Interviewer: The target is a DUF2533 family protein from Paenibacillus, possibly just one domain of it. Its sequence is: MNVHEAITKHTQKQHAHLERFMELENERELAIEQAVALCAAGLPFNVEPINAATARINSHAQKGISPTRVFVTEEMLREFAKSKR

The binder is an antibody Fv, which starts as: VH: DVQLQESGPSLVKPSQTLSLTCSVTGDSNSGGKWSWIRKFPGNRLEYMGYVSYEEISLYNPSLKSRISITRDTSKNQYYLDLNSVTTEDTATYYCANRRVRYWGQGTLVTVSA VL: DIVLTQSPATLSVTPGNSVSLSCRASQSENTFLHWYQQKSHESPRLLIKFAPVLESGIPSRFSGSGSGTDFTLSINSVETEDFGMYFCQQGSSSNYTFGGGTKLEIK

Predicted structure:
Amino acid sequence: MNVHEAITKHTQKQHAHLERFMELENERELAIEQAVALCAAGLPFNVEPINAATARINSHAQKGISPTRVFVTEEMLREFAKSKR
Amino acid sequence: DVQLQESGPSLVKPSQTLSLTCSVTGDSNSGGKWSWIRKFPGNRLEYMGYVSYEEISLYNPSLKSRISITRDTSKNQYYLDLNSVTTEDTATYYCANRRVRYWGQGTLVTVSA
Amino acid sequence: DIVLTQSPATLSVTPGNSVSLSCRASQSENTFLHWYQQKSHESPRLLIKFAPVLESGIPSRFSGSGSGTDFTLSINSVETEDFGMYFCQQGSSSNYTFGGGTKLEIK
């Protein structure tokens, strides 16, 4: 394997890692948007879907170079829903 | 308010690349992520993918081999390139924010010989 | 891929009557469904998000319900401005999918 082939293989691996991160991030963002929308509507909401996605994001970050995310409490979600305005 | 305007050719020949531009104006980007959606004859909608402000793109798996969504940060413009089109790519193409709340007016692109 | 099946394909109604539009998902997701309206020569407009949440500025005659695989958009006392196409959409991943649509038309 020449140097060009080795560099291409490593670059492709990092692109795939970041694509998977973006999929997980989208799942987390959707869960946040759902919880915020329900909270703002005065309906029951659940932060567990957010934190399940957060756990997967953080586990993925152990396998390569990608961001981690903070776990969310109901109080944090309520404060975020208020400050969104 | 955010306003989106699609532009590009209305007619493309089979096997060519369909290229469209989305120009965005207004107070803010909704998270800086912009999407392309298309509506086929017969009213079927298909989400095509998006690009983030970090220039990372995510695509509908059915299109991944022939789609590119990119941006030019200096022009506040977002681009769709769809390679190797067939008549089945004839559709009205919309740009939208990632949450698909703000839509452009749409542009009809016909693919025919 | 998740397939969203909307029924009926066409629904004819006299203004003032109420209707329900169905959207069924091929898989049970713990995420929720959104509803869009598209009138002739207009871009789609978001009506309902996350199954029951009414989007700001949408009349209260619109409501959404359902969970799992079965979702319903209800319009109480249909008005003439409500005729057009209605699409459901799910966004439980980076790949959003739309239903095939229901055409609401005057009877």
């Amino acid at each position: 394997m020449n140097v060009h082939e080795a560099i291409t293989k490593h670059t492709q691996k990092q692109h795939a890692h970041l694509e998977r991160f973006m999929e997980l991030e989208n799942e987390r963002e959707l869960a946040i948007e759902q919880a915020v929308a329900l909270c703002a509507a005065g309906l029951p909401f659940n932060v567990e879907p957010i934190n399940a996605a957060t756990a997967r994001i953080n586990s993925h970050a152990q396998k390569g170079i990608s961001p981690t995310r903070v776990f969310v409490t109901e109080e944090m979600l309520r404060e975020f829903a208020k400050s969104k305005r | 308010d955010v306003q989106l305007q699609e532009s590009g050719p209305s007619l493309v020949k089979p096997s060519q690349t369909l290229s469209l531009t989305c120009s965005v104006t207004g107070d803010s980007n909704s998270g800086g992520k912009w999407s392309w959606i298309r509506k086929f004859p017969g009213n079927r909608l298909e989400y095509m993918g998006y690009v983030s402000y970090e220039e990372i793109s995510l695509y509908n798996p059915s299109l991944k081999s022939r789609i590119s969504i990119t941006r030019d940060t200096s022009k506040n413009q977002y681009y769709l390139d769809l390679n190797s089109v067939t008549t089945e790519d004839t559709a009205t193409y919309y740009c939208a924010n990632r949450r698909v709340r703000y839509w452009g007016q749409g542009t009809l692109v016909t693919v025919s010989a | 891929d998740i397939v969203l099946t909307q029924s009926p394909a066409t629904l004819s109604v006299t203004p003032g009557n109420s209707v329900s539009l169905s959207c069924r998902a091929s898989q049970s997701e713990n995420t929720f469904l959104h509803w869009y309206q598209q009138k002739s020569h207009e871009s789609p407009r978001l009506l309902i998000k996350f199954a029951p949440v009414l989007e700001s500025g949408i009349p209260s005659r619109f409501s959404g319900s359902g969970s799992g695989t079965d979702f319903t958009l209800s319009i109480n006392s249909v008005e003439t401005e409500d005729f057009g196409m209605y699409f459901c959409q799910q966004g439980s991943s980076s790949n959003y999918t739309f239903g095939g649509g229901t055409k609401l038309e005057i009877k």

What is the site like?

Designer: It is mostly helical, running from H15 to around L43 and mixing acidic residues such as E23, E29 and E33 with nonpolar ones such as L30 and L38. Numbering is sequential along each chain; binder residues are labelled heavy or light, and the others belong to the target. Structures and binding effects are all model predictions, so experiments might disagree.

Interviewer: Heavy R99 in CDR-H3 rests against E33, and framework residue light K49 grazes A37. How would you describe the impact of heavy R99->W/light K49->M?

Designer: Negligible, the predictions say, so the start remains the running best. The tryptophan covers E29, L30 and E33, while the methionine stays peripheral. Added surface may just offset the charge lost near the glutamates.

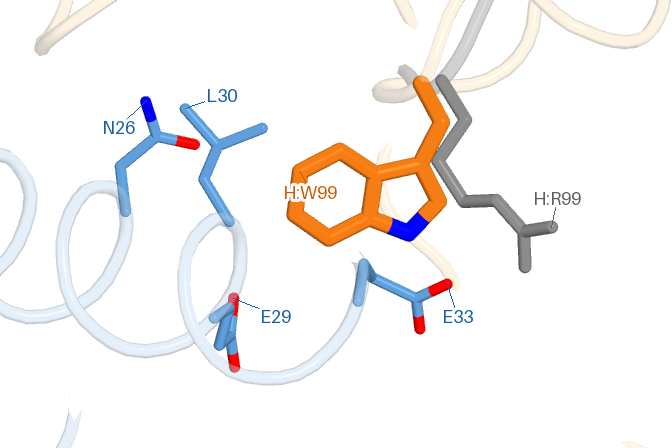
Heavy R99->W beside N26, E29, L30 and E33, with the old side chain gray, the new one orange and target residues blue. Throughout, dashed lines are the polar contacts of just the one model drawn; some don't hold up in repeat predictions, and the text doesn't count them.

Interviewer: Heavy K33 in CDR-H1 forms a salt bridge with E29, and heavy L58 in CDR-H2 lies against E19, M22 and E23. Can heavy K33->M/L58->N be regarded as beneficial?

Designer: No, it is predicted to be inconsequential. The methionine meets M22, the asparagine hydrogen-bonds to E23, and heavy I56 reaches E19. These may compensate for the lost bridge.

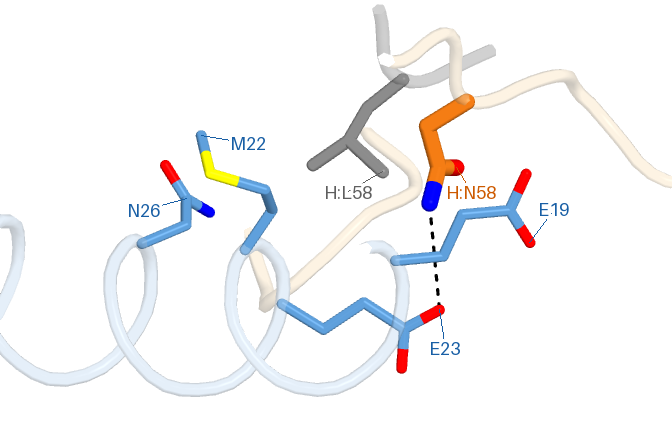
Heavy L58->N near E19, M22 and E23.

Interviewer: Light P52 in CDR-L2 brushes L38 and L43. Is the light P52->I mutant going to bind worse?

Designer: No, about equally in the model. Isoleucine settles against L38, a sensible nonpolar match that apparently adds little.

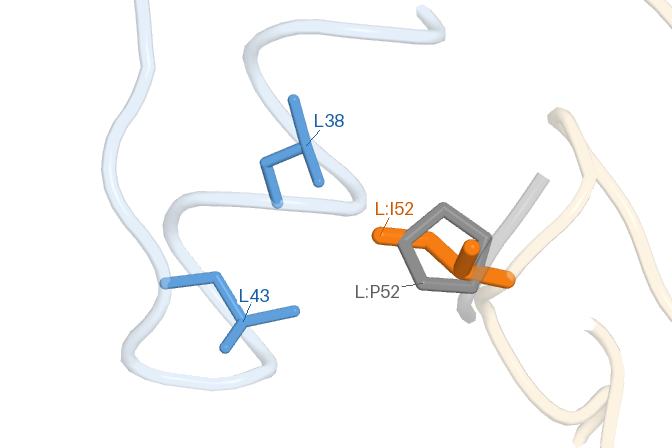
Light P52->I with L38 and L43.

Interviewer: Heavy K33 and CDR-H3's heavy R98 each pair with E29. Could heavy K33->R/R98->S cost some grip?

Designer: No, the predicted grip stays as before. The new arginine leans on N26 and hydrogen-bonds to it, while the serine makes no lasting contact. Those salt bridges seem replaceable.

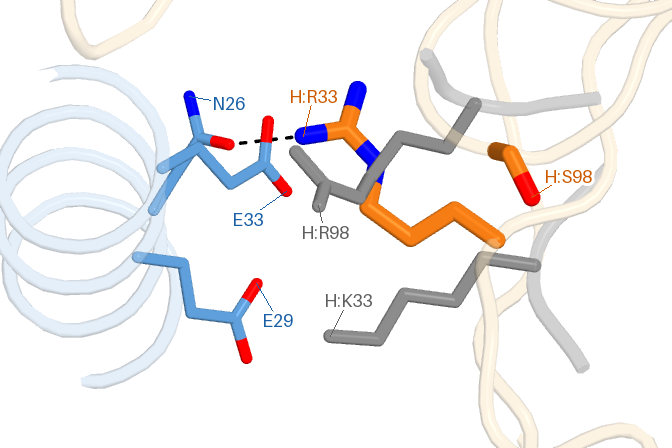
Heavy K33->R/R98->S near N26, E29 and E33.

Interviewer: Heavy I56 in CDR-H2 touches M22. True or false: with heavy I56->V, the binder no longer binds as well as the running best.

Designer: False; it is expected to bind just as well. Valine still reaches M22, so the extra carbon looks dispensable.

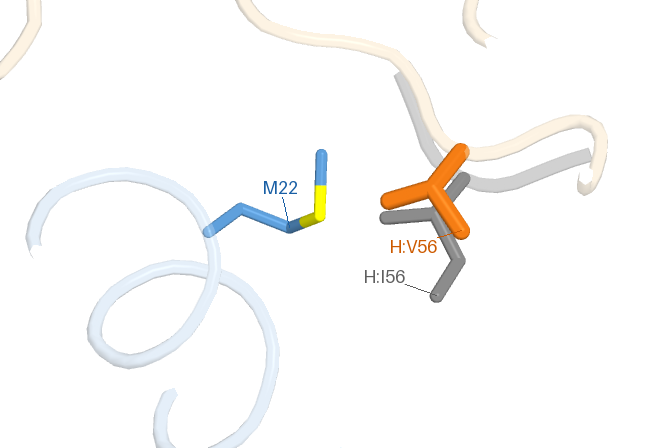
Heavy I56->V beside M22.

Interviewer: Back to heavy R98 and its salt bridge with E29. Would heavy R98->F strengthen the grip?

Designer: Yes, it strengthens predicted binding and becomes the running best. The ring lies against N26. Heavy R99 now bridges to E29 and E33, so the phenylalanine may add packing while relieving a crowd of positive charges.

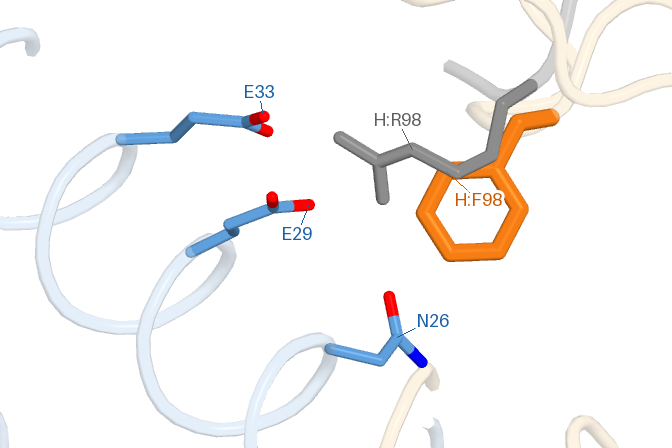
Heavy R98->F with N26, E29 and E33.

Interviewer: Besides those bridges, heavy R99 touches L30, while light F32 in CDR-L1 covers L30, A31 and Q34. What is the impact of heavy R99->N/light F32->L?

Designer: Strongly negative, in the prediction. Asparagine only skims E33, and leucine keeps just Q34. Heavy I56, L58 and F98 also lose their hold on L18, M22 and N26, respectively. Losing charge and coverage together probably unsettles the wider interface, though I cannot apportion the blame.

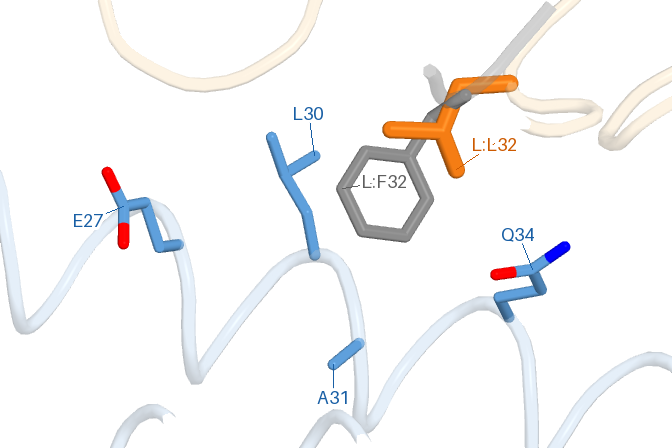
Light F32->L near L30, A31 and Q34.

Interviewer: With heavy R99 still engaging E29, L30 and E33, can heavy R99->W alone be regarded as beneficial?

Designer: No, it is predicted to be detrimental. Tryptophan touches the same residues but cannot form salt bridges. It was tolerated in the earlier double mutant, perhaps because heavy R98 still supplied a charge there.

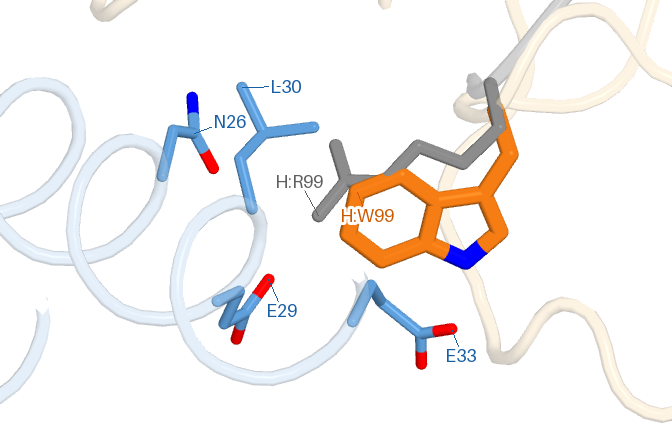
Heavy R99->W with E29, L30 and E33.

Interviewer: Light F32 sits over L30, A31 and Q34, and light G91 in CDR-L3 hardly reaches L30. Is the light F32->Y/G91->Q mutant going to bind worse?

Designer: No, better by prediction, and both mutations join the running best. Tyrosine preserves the ring's contacts, and glutamine presses against L30. Filling the space beside that leucine plausibly helps, but the hydroxyl could contribute too.

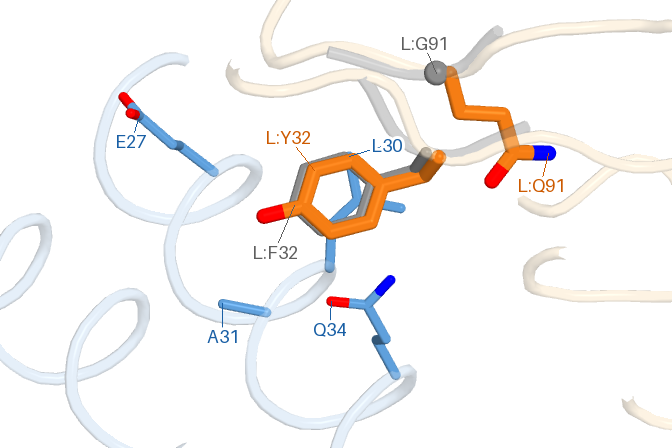
Light F32->Y/G91->Q around L30, A31 and Q34.

Interviewer: Light F50 in CDR-L2 lies along E33, Q34 and A37, and light Q91 meets L30. Could light F50->Y/Q91->V cost some grip?

Designer: Yes, the modelled grip loosens sharply. That is despite new hydrogen bonds from the tyrosine to E33 and from light Y96 to N26. The shorter valine scarcely reaches L30, so lost packing may be responsible, or the hydroxyl may be costly to bury.

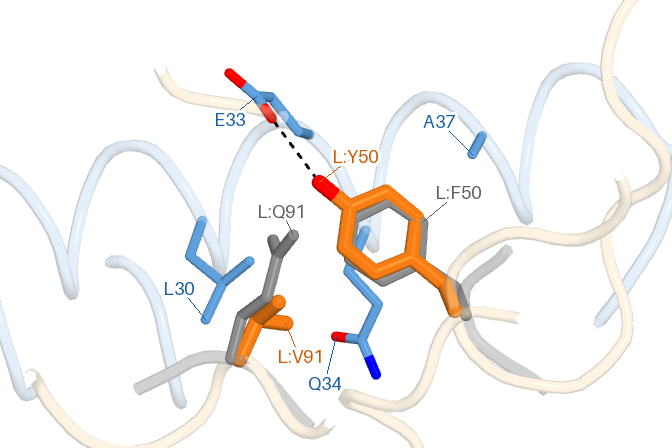
Light F50->Y/Q91->V near L30, E33, Q34 and A37.

Interviewer: Light Y32 covers L30, A31 and Q34, while light S93 in CDR-L3 brushes E23 and N26. True or false: light Y32->P/S93->G binds less well than the running best.

Designer: True, it is predicted to bind less well. Proline keeps L30 and Q34 but loses A31, and the glycine only grazes E27. Less coverage or an altered loop shape could explain it.

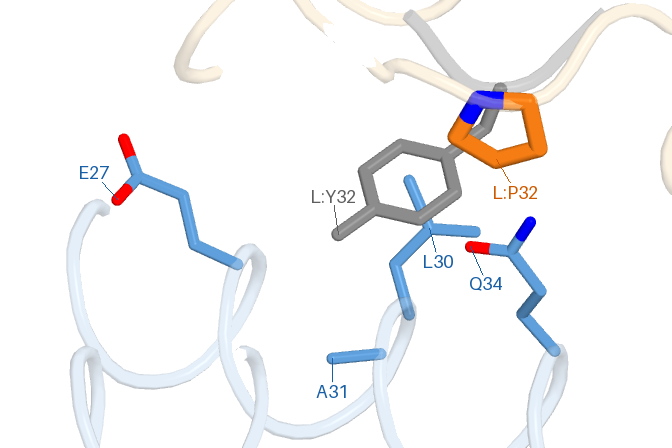
Light Y32->P beside L30, A31 and Q34.

Interviewer: Heavy L58 now rests on E19 and M22, and light T31 in CDR-L1 has no stable contact. Would heavy L58->K/light T31->Q strengthen the grip?

Designer: Yes, computed binding strengthens, and this becomes the running best. Lysine forms a salt bridge with E23 and glutamine brushes Q34, although heavy I56 eases off M22. A positive charge suits this acidic stretch and is the likelier cause, but neither mutation is tested alone.

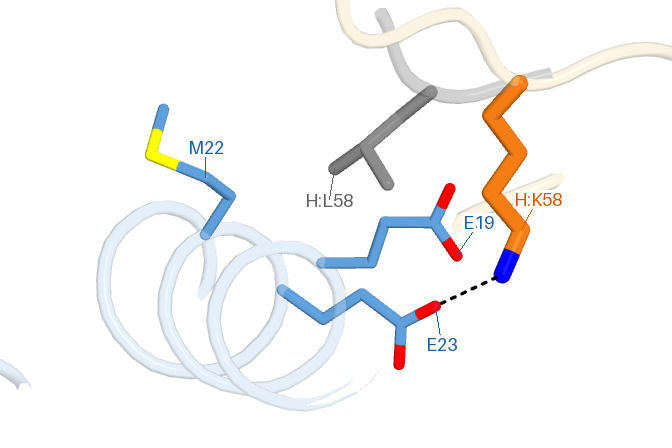
Heavy L58->K near E19, M22 and E23.

Interviewer: Heavy R101 in CDR-H3 makes no persistent contact with the target. How would you describe the impact of heavy R101->E?

Designer: Negligible, most likely, going by the model. Glutamate makes none either, which presumably explains why reversing the charge is tolerated.

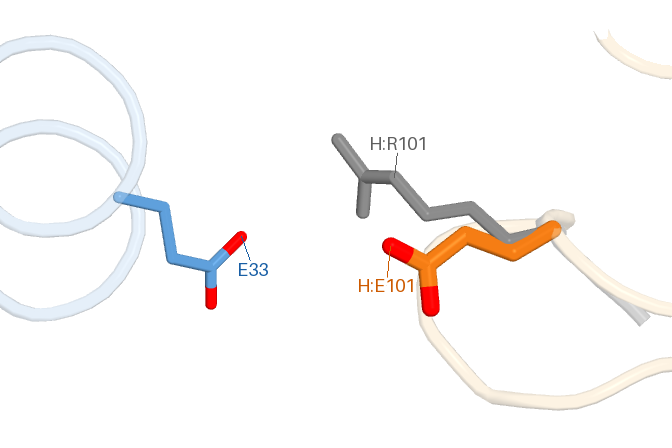
Heavy R101->E, shown with E33.

Interviewer: In CDR-H2, heavy E54 grazes M22, and heavy I56 skims H15, L18, E19 and M22. Can heavy E54->F/I56->L be regarded as beneficial?

Designer: No, the predicted effect is inconsequential. Phenylalanine meets F21, and leucine nestles against L18, E19 and M22. The contacts do not explain why this extra packing brings no gain.

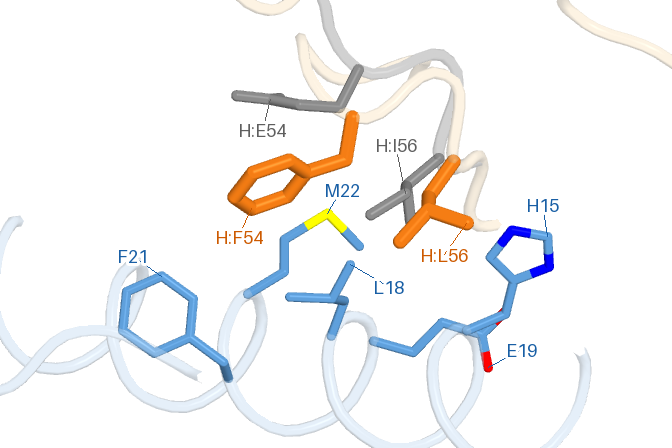
Heavy E54->F/I56->L with L18, E19, F21 and M22.

Interviewer: Light F50 now spans L30, E33, Q34 and A37. Is the light F50->I mutant going to bind worse?

Designer: Yes, far worse in the prediction. Isoleucine retains only E33 and Q34, and light P52 loses its contact with L43, though heavy I56 regains M22. A broad, flat ring seems to span this helical surface in a way a branched side chain cannot.

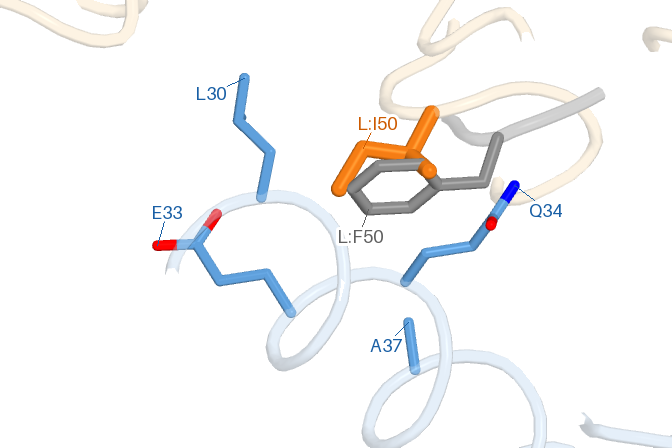
Light F50->I near L30, E33, Q34 and A37.

Interviewer: Heavy F98 rests on N26, and light Y32 on L30, A31 and Q34. Could heavy F98->K/light Y32->F cost some grip?

Designer: Yes, the predicted grip loosens greatly. The light-chain ring keeps its contacts, heavy I56 regains M22, and both the lysine and heavy R99 bond to N26 and E29. However, heavy K33 and heavy Y50 lose their hydrogen bonds to N26, and heavy R99 loses its bond to that residue's backbone. I suspect the lysine disrupts this network, although the missing hydroxyl may also matter.

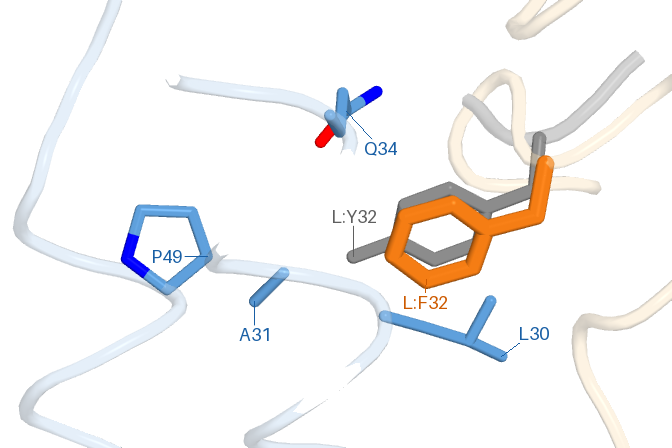
Light Y32->F with L30, A31 and Q34.

Interviewer: Heavy I56 lightly touches H15, L18, E19 and M22, and light P52 now sits against L38 and L43. True or false: heavy I56->L/light P52->I binds less well than the running best.

Designer: False; it should bind just as well, according to the model. Leucine lies against E19 and M22, and isoleucine keeps L38 and L43. Both edges seem to accept several nonpolar shapes.

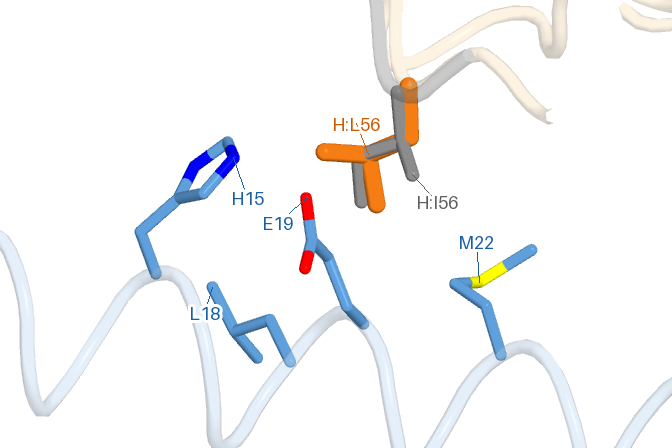
Heavy I56->L near H15, L18, E19 and M22.

Interviewer: Which design is best overall?

Designer: The one carrying heavy L58->K/R98->F and light T31->Q/F32->Y/G91->Q. It is predicted to bind far better than the start, with a confidently modelled interface. Its sequence is: VH: DVQLQESGPSLVKPSQTLSLTCSVTGDSNSGGKWSWIRKFPGNRLEYMGYVSYEEISKYNPSLKSRISITRDTSKNQYYLDLNSVTTEDTATYYCANFRVRYWGQGTLVTVSA VL: DIVLTQSPATLSVTPGNSVSLSCRASQSENQYLHWYQQKSHESPRLLIKFAPVLESGIPSRFSGSGSGTDFTLSINSVETEDFGMYFCQQQSSSNYTFGGGTKLEIK

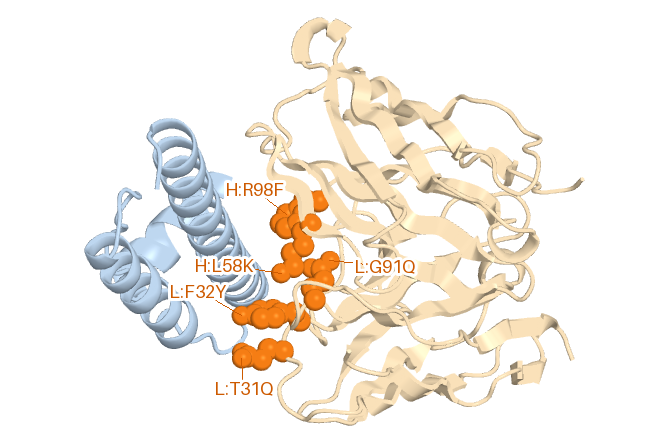
The final complex, with the target pale blue, the binder pale orange and side chains that differ from the start as orange spheres.

Interviewer: So what does this target want from a binder?

Designer: The predictions favor positive charges placed to meet its glutamates: heavy K58 at E23, heavy K33 at E29 and heavy R99 at E33. At N26, they favor the ring of heavy F98, with hydrogen bonds from heavy K33, Y50 and R99. The stretch from L30 to A37 suits aromatics, light F50 and Y32, probably helped by light Q91. Light P52 and V53 provide nonpolar cover around L38.

They disfavor returning a positive charge to heavy 98, removing it from heavy 99 once phenylalanine is next door, and shrinking light 50. Smaller residues at light 32 and 91 also look risky, though that evidence comes from double mutants. Extra packing at the edges brings no predicted gain, and new polar bonds do not by themselves make a better design.